# Variants of a nanobody against TusB

The target was sulfurtransferase complex subunit TusB from Ferrimonas.

Target sequence: MLHTQSRSPADSDALELMLRTLTPGDGVLLMQDAVIAATLPHWQQVLAGRPCYALREDLEARGLISRVRVPIEVVDYDKFVQLTLEFEKVQAW

Starting nanobody: QLQLVESGGGLVQAGGSMRLSCAASRNAGYRYVGWHRQAPGKQRELVAKIDGDGISYADSVKGRFTISRDNTKNTVYLQMNSLKVEDTAVYYCAAIEESTMQLYWGQGTQVTVSS

Folding the sequences together gives this model.
């Protein structure tokens, strides 16, 4: 399953709630305000064991692109669309 | 609840032209609109898109296909010129709505290019 997150962990517990539902092979796509998690050491470590992506347009708009670290992959809309075809289901948070 | 409906597909001779339309069921802000296609036995592939980086095309269709929008009609077009047999596929419209950040697909329209 691909989980999509659009809210900041500072303003919502959706990322924490998502962690309780993750299964092996699940991926995470950070977009809009949620892209800040890609720059936070806590979330970088918590998400390290799975496919994790952050949307380039949202990172650029917030001046965060240079702060993203492996293993989080910066992706564009082409990759976003491709990921929705590669995963069996998409769950928005 | 957003619906995308493709139209304009059909049978055309090689070298011919065709225009596909994708009508959206509501007027919304979109961060991505694109045309994808799937030939028999192949994976769905990007054909043309409009996103935050602007307009881009797959190499196989550059110079032959043109994507455009009519915001007054909530419609995205794909103008296809100099059609080849290898352009035969089901063509799908896709959009990402900004308010929901959800990806929507149309049901597809068949394009068949005969030699």
């Amino acid at each position: 399953m691909l989980h999509t997150q659009s809210r900041s962990p500072a303003d919502s517990d959706a990322l924490e709630l998502m962690l309780r539902t993750l299964t092996p092979g699940d991926g995470v796509l950070l977009m809009q305000d949620a892209v800040i998690a890609a720059t936070l050491p806590h979330w970088q470590q918590v998400l390290a064991g799975r496919p994790c992506y952050a949307l380039r347009e949202d990172l650029e708009a917030r001046g965060l692109i240079s702060r993203v670290r492996v293993p989080i992959e910066v992706v564009d809309y082409d990759k976003f669309v491709q990921l929705t075809l590669e995963f069996e289901k998409v769950q928005a948070w | 609840q957003l619906q995308l409906v493709e139209s304009g597909g059909g049978l055309v001779q090689a070298g011919g032209s065709m225009r596909l339309s994708c009508a959206a069921s509501r007027n919304a802000g979109y961060r991505y609109v694109g045309w994808h296609r799937q030939a028999p036995g192949k994976q769905r592939e990007l054909v043309a898109k409009i996103d935050g980086d602007g307009i881009s095309y797959a190499d196989s269709v550059k110079g032959r296909f043109t994507i455009s929008r009519d915001n007054t009609k909530n419609t995205v077009y794909l103008q296809m010129n100099s059609l080849k047999v290898e352009d035969t596929a089901v063509y799908y419209c896709a959009a990402i709505e900004e308010s929901t950040m959800q990806l929507y697909w149309g049901q597809g329209t068949q394009v068949t290019v005969s030699s």

All structures and changes in binding described here were computed, not measured.

## CDR1 and the surface around target Tyr77

The first candidate carried Arg31Lys in the binder's CDR1 (numbering is sequential along each chain). Arg31 had formed a salt bridge with target Asp58 and both rested against and hydrogen-bonded to target Tyr77. The modeled complex suggested that the change tightened binding relative to the start. Lys31 stayed against Tyr77 but paired with target Glu57, while binder Met101 also reached Tyr77. The shorter cation may have suited this neighboring carboxylate better, and it was carried forward.

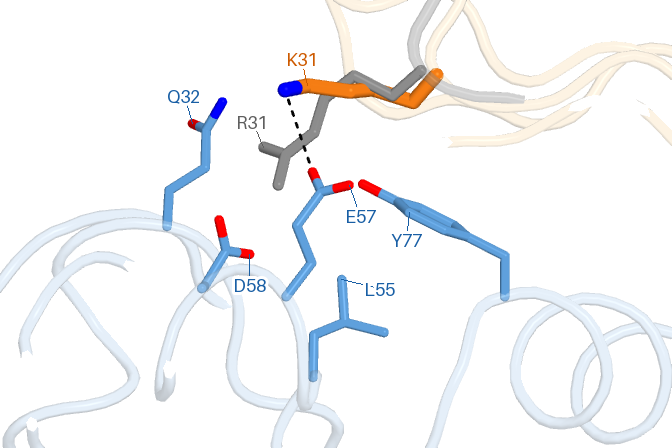
Arg31Lys, with the old side chain in gray, the new one in orange, and target Gln32, Leu55, Glu57, Asp58 and Tyr77 in blue. Here and below, any dashes link polar atoms that lie close in one sampled model; the text counts only contacts that most of the models share.

Tyr32Trp enlarged a binder ring that had lain against target Tyr77 and Val81. The predicted result was parity with the best design so far. Trp32 kept those contacts and hydrogen-bonded to target Asp78, while binder Ile96 reached Val81 and binder Trp105 hydrogen-bonded to target Thr84. The added contacts brought no evident benefit, and Tyr32 stayed.

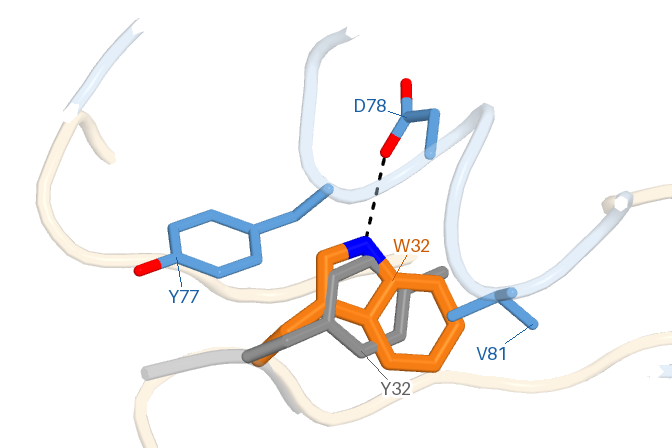
Tyr32Trp beside target Tyr77, Asp78 and Val81.

Lys31Leu removed the charge from the binder residue that paired with target Glu57 and leaned on Tyr77. This candidate was expected to bind far less avidly than the best design so far. It could not be placed reliably on the target, so there were no contacts to read. Loss of the salt bridge was a possible cause in this background, and Lys31 was retained.

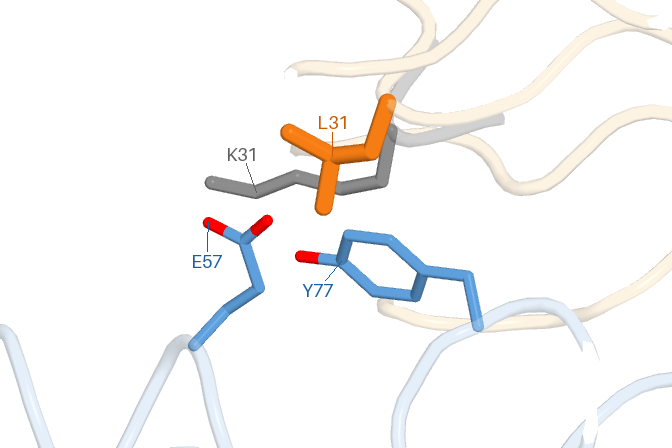
Lys31Leu with target Glu57 and Tyr77.

## CDR3 and CDR2 against the helix at target Tyr77

Ile96Thr put a smaller, polar side chain into CDR3, where isoleucine had touched target Tyr77 and Phe80. According to the structural model, it decreased binding sharply, and it was dropped. No dependable complex emerged. Threonine keeps isoleucine's branching but offers less hydrocarbon, which probably made it a poor partner for aromatic rings.

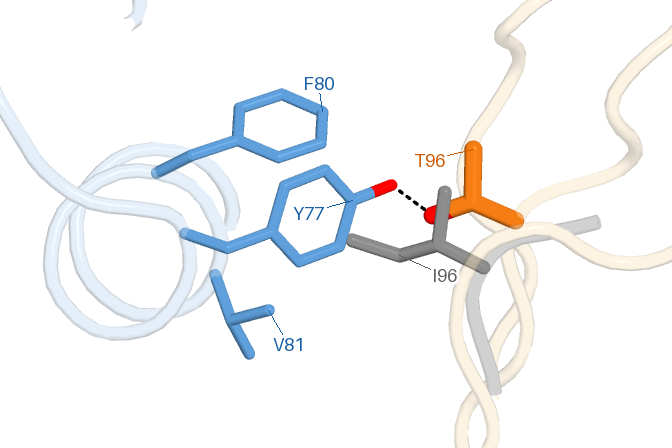
Ile96Thr near target Tyr77, Phe80 and Val81.

Asp51Phe, in CDR2, replaced a carboxylate that sat near the like charge of target Asp78. The computed effect on binding was strongly unfavorable, so Asp51 stayed. The binder's placement became uncertain, leaving the cause open. Any relief from repulsion may have been outweighed by the difficulty of fitting a bulky, nonpolar ring at a polar site.

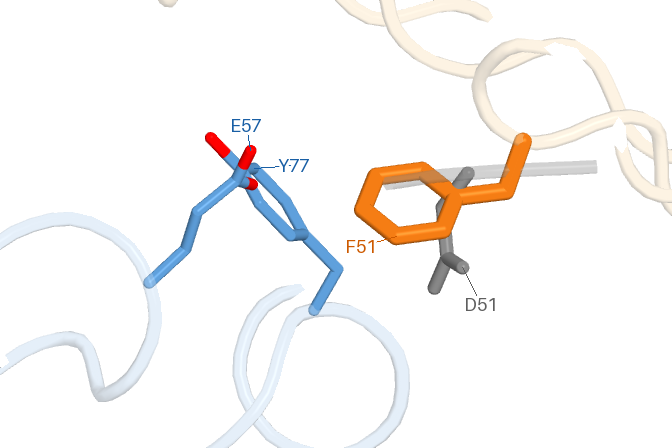
Asp51Phe with target Glu57 and Tyr77.

Ile96Phe offered a ring in place of the branched binder side chain that met target Tyr77 and Phe80. Modeling suggested much looser binding than for the best design so far. Again no trustworthy arrangement of the chains was found. Phenylalanine is also hydrophobic, so that property alone seemed insufficient here, and Ile96 was kept.

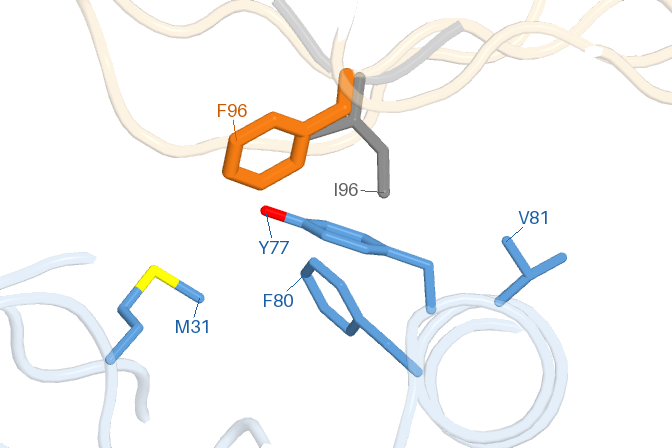
Ile96Phe among target Met31, Tyr77, Phe80 and Val81.

Leu103Val shortened a CDR3 side chain that had rested on target Val81 and Thr84. The predicted result was a large gain over the best design so far. Val103 kept both neighbors and added target Phe80. Elsewhere, binder Ala94 met Val81, binder His36 met target Gln82, and binder Arg44 formed a backbone hydrogen bond with Gln82. A smaller residue making wider contact suggested that leucine had been holding the binder slightly off the helix. Val103 was carried forward with Lys31.

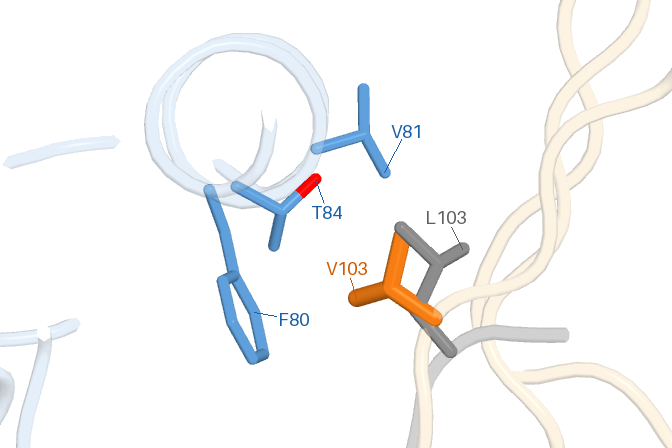
Leu103Val against target Phe80, Val81 and Thr84.

Ile96Tyr changed a binder residue that now touched target Tyr77, Phe80 and Val81. The candidate was expected to bind about as avidly as the best design so far. Tyr96 exchanged Val81 for target Met31, binder Met101 reached target Ser6 and Gln32, and binder Lys31 pressed against target Glu57. However, binder His36 and Arg44 left target Gln82, and binder Leu46 left target Asp78. Gains in the loops plausibly offset losses in the framework, and Ile96 stayed.

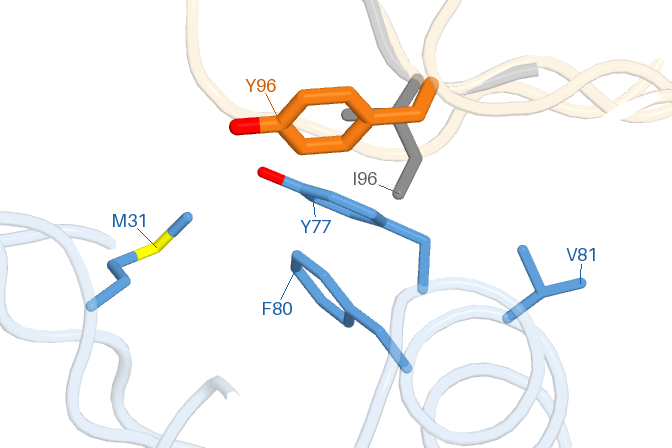
Ile96Tyr with target Met31, Tyr77, Phe80 and Val81.

The next candidate combined Ala28Ser and Ile96Phe. Binder Ala28, in CDR1, had no lasting contact with the target, whereas Ile96 lay against target Tyr77, Phe80 and Val81. According to the structural model, the pair greatly decreased binding. Ser28 made no steady contact either, Phe96 lost Val81, and the same framework contacts disappeared as with tyrosine. Binder Asp51 and Asp53 also came near target Asp78 and Asp76, respectively, which may have added repulsion. This candidate alone could not apportion the loss, and neither change was kept.

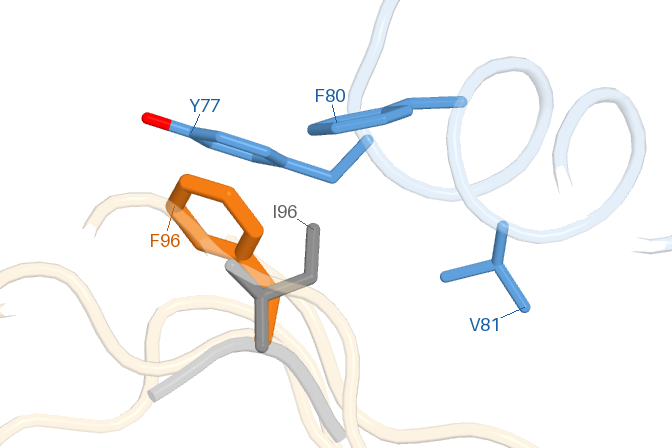
Ile96Phe beside target Tyr77, Phe80 and Val81.

Ile96Phe was then made by itself, again replacing the isoleucine that met target Tyr77, Phe80 and Val81. The prediction for binding was strongly unfavorable, so the loss did not require Ala28Ser. Phe96 gave up Val81, and the framework again let go of target Gln82 and Asp78. Binder Lys31 and Met101 gained some contact, but the reach to target Met31 and Ser6 gained with tyrosine was missing. Perhaps either ring disturbed the fit and only tyrosine compensated. Ile96 remained.

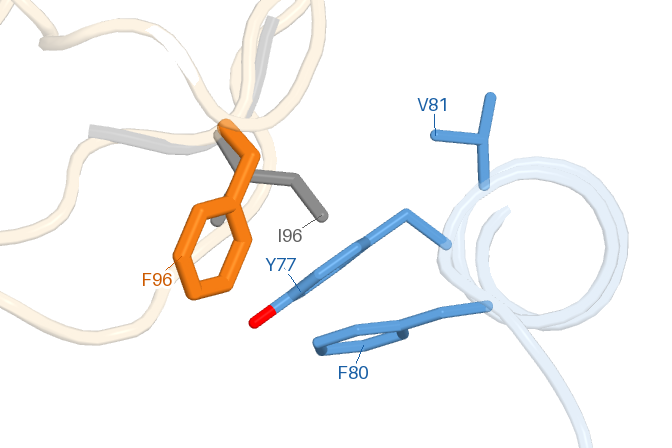
Ile96Phe with target Tyr77, Phe80 and Val81.

## The loops around target Glu57, Tyr77 and Asp78

Lys31Ser put a short, neutral residue where the binder had paired with target Glu57 and touched Tyr77. The modeled complex suggested much looser binding than for the best design so far. Ser31 still touched Tyr77, but the salt bridge was gone. Binder His36 also lost target Gln82, binder Ala94 lost target Val81, and binder Trp105 lost its hydrogen bond to the Val81 backbone. In this background lysine seemed to steady distant parts of the interface, and it was retained.

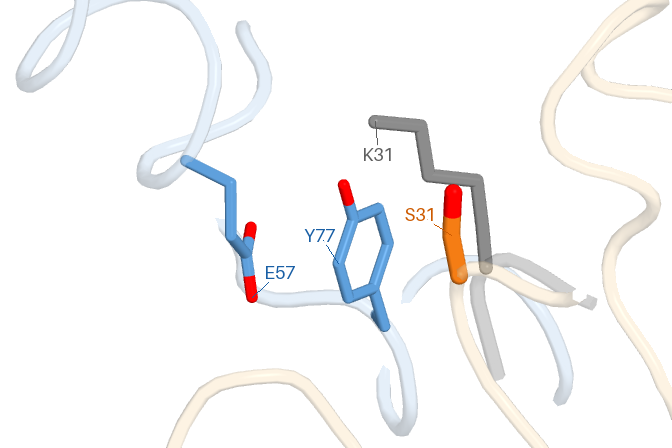
Lys31Ser near target Glu57 and Tyr77.

Lys49His altered the CDR2 residue that lay against target Asp78 and formed a salt bridge with it. Predicted binding was on a par with the best design so far. His49 stayed against Asp78 and hydrogen-bonded to it, and binder Tyr32 added its own hydrogen bond there, while binder Asp53 lost its salt bridge to target Arg56. Hydrogen bonding apparently could stand in for charge pairing, but without advantage, so Lys49 stayed.

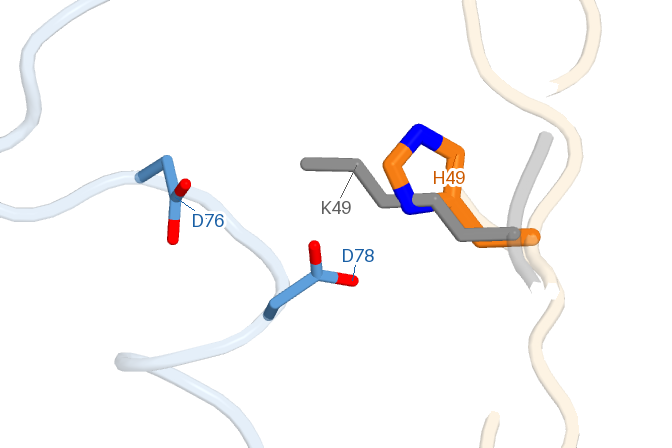
Lys49His beside target Asp76 and Asp78.

Met101Trp enlarged a CDR3 residue that had rested on target Met31. This binder was expected to bind less avidly than the best design so far. Trp101 spread over target Met31, Gln32, Leu55 and Tyr77, but binder Lys31 lost its salt bridge with target Glu57. The broader packing may not have repaid that loss, and the change was dropped.

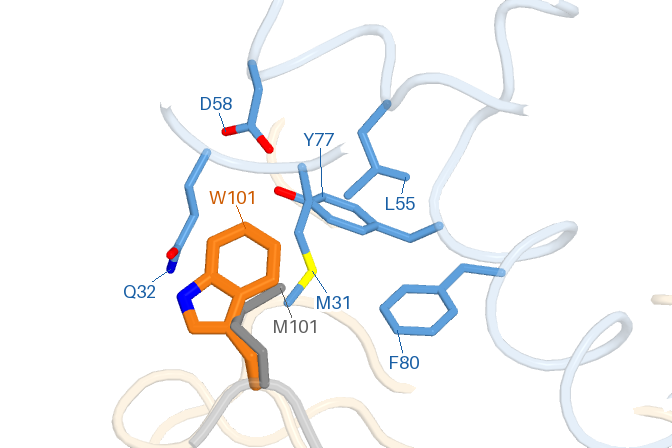
Met101Trp among target Met31, Gln32, Leu55, Asp58, Tyr77 and Phe80.

Tyr32His and Val103Ala were made together. Binder Tyr32 had touched target Tyr77, Asp78 and Val81, and binder Val103 had touched target Phe80, Val81 and Thr84. According to the structural model, binding decreased steeply, and no reliable bound arrangement was obtained. Both changes removed bulk around Val81 and may have left it poorly covered, but their effects could not be separated. Neither was kept.

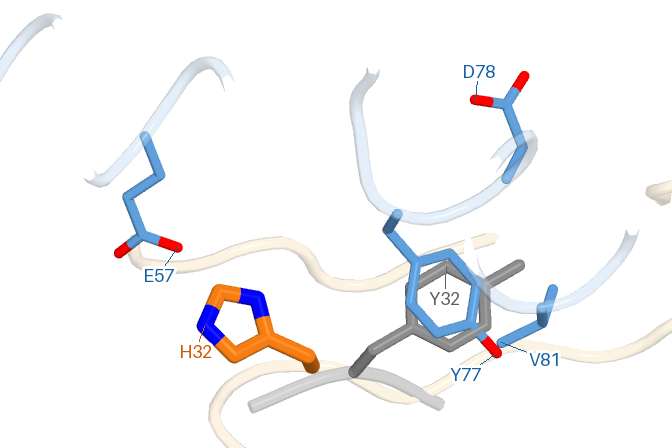
Tyr32His with target Glu57, Tyr77, Asp78 and Val81.

Lys31Val placed a branched hydrocarbon where the binder met target Glu57 and Tyr77. The computed effect on binding was unfavorable. Val31 kept Tyr77 without the salt bridge, and binder His36, Ala94 and Trp105 lost the same contacts as with serine. The setback was smaller than serine's, a difference the contacts did not explain. Lys31 again stayed.

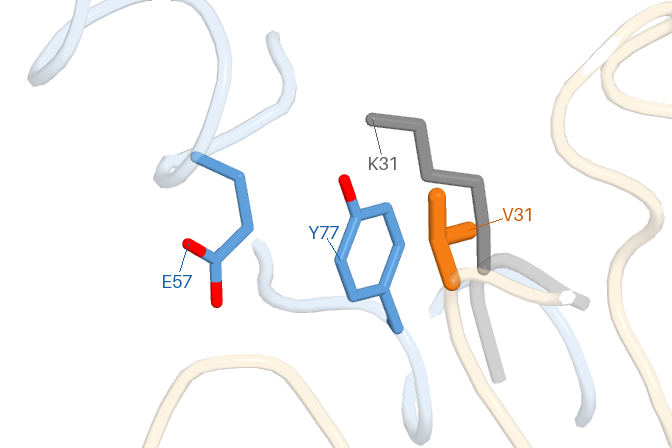
Lys31Val beside target Glu57 and Tyr77.

Another candidate joined Tyr32Trp with Asp51Glu. Binder Tyr32 had lain against target Tyr77, Asp78 and Val81, while binder Asp51 now only grazed Tyr77. The predicted result was a gain in binding over the best design so far. Trp32 covered Tyr77 and Val81 and hydrogen-bonded to Asp78, and both Glu51 and binder Met101 settled against Tyr77.

There were apparent costs: Glu51 sat near the like charges of target Glu57 and Asp78, binder His36 and Arg44 left target Gln82, and binder Asp53 lost its salt bridge to target Arg56. Fuller enclosure of Tyr77 may have outweighed these. Tyr32Trp had been neutral in an earlier background and Asp51Glu was never tried alone, so neither could take sole credit. Both were carried forward.

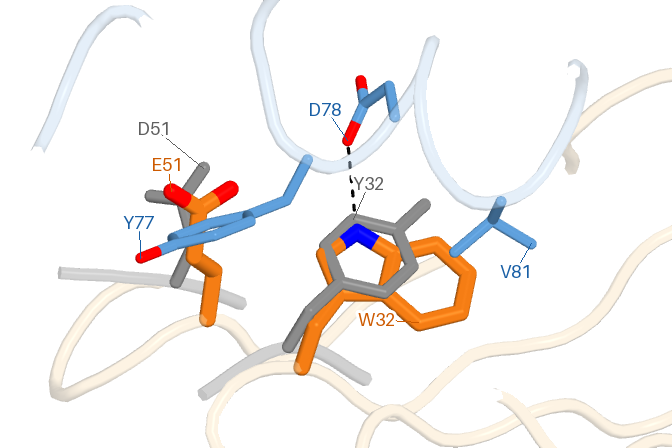
Tyr32Trp and Asp51Glu with target Tyr77, Asp78 and Val81.

Lys31Leu was revisited in this design, where the binder's lysine still paired with target Glu57 and touched Tyr77. The candidate was expected to bind about as avidly as the best design so far. Leu31 kept Tyr77 and lost the salt bridge, while binder Met101 traded Tyr77 for target Gln32. The same change had been very costly earlier, which suggested that the intervening changes had made the interface less dependent on lysine. With no gain predicted, Lys31 stayed.

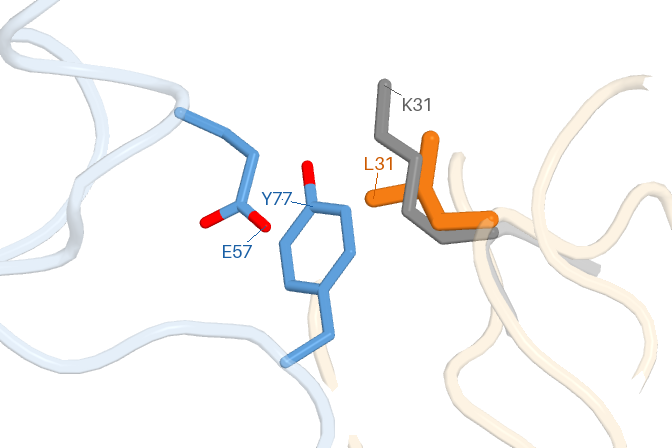
Lys31Leu near target Glu57 and Tyr77.

## The interface as a whole

The best design overall carried Arg31Lys, Tyr32Trp, Asp51Glu and Leu103Val. Its interface was modeled with confidence, and it was predicted to bind far better than the start.

Its sequence: QLQLVESGGGLVQAGGSMRLSCAASRNAGYKWVGWHRQAPGKQRELVAKIEGDGISYADSVKGRFTISRDNTKNTVYLQMNSLKVEDTAVYYCAAIEESTMQVYWGQGTQVTVSS

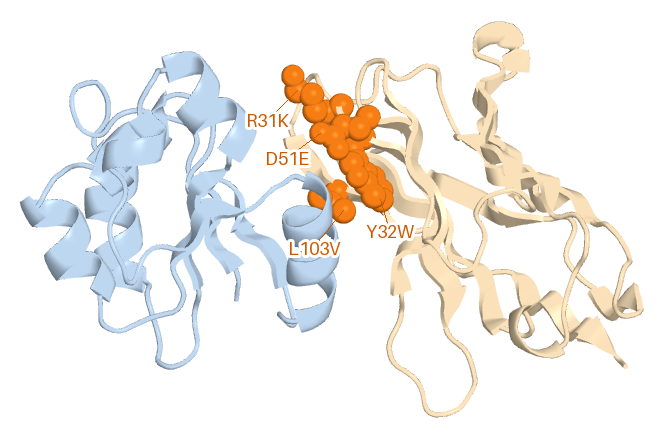
The whole final complex, with the target in pale blue, the binder in pale orange and the side chains that differ from the start as orange spheres.

The predictions favored a binder that closely covered the target's helical face of Tyr77, Phe80, Val81, Thr84 and Leu85. In the binder, this meant branched hydrophobic residues in CDR3, with valine at 103 and isoleucine at 96, where tyrosine was also tolerated. A large aromatic residue at 32 covered target Tyr77 and Val81, and framework Arg44 and Trp105 reached target Leu85.

Along the target's acidic edge, the predictions favored lysine at binder position 31 facing Glu57, and a hydrogen-bond donor, lysine or histidine, at binder position 49 facing Asp78. Glutamate at 51 did well alongside tryptophan at 32 despite the nearby negative charges.

They argued against threonine or phenylalanine at binder position 96, phenylalanine at 51, tryptophan at 101, and shrinking 32 and 103 together. Removing the charge at 31 was tolerated only with leucine in the most favorable background, so a verdict on one change did not necessarily transfer between designs.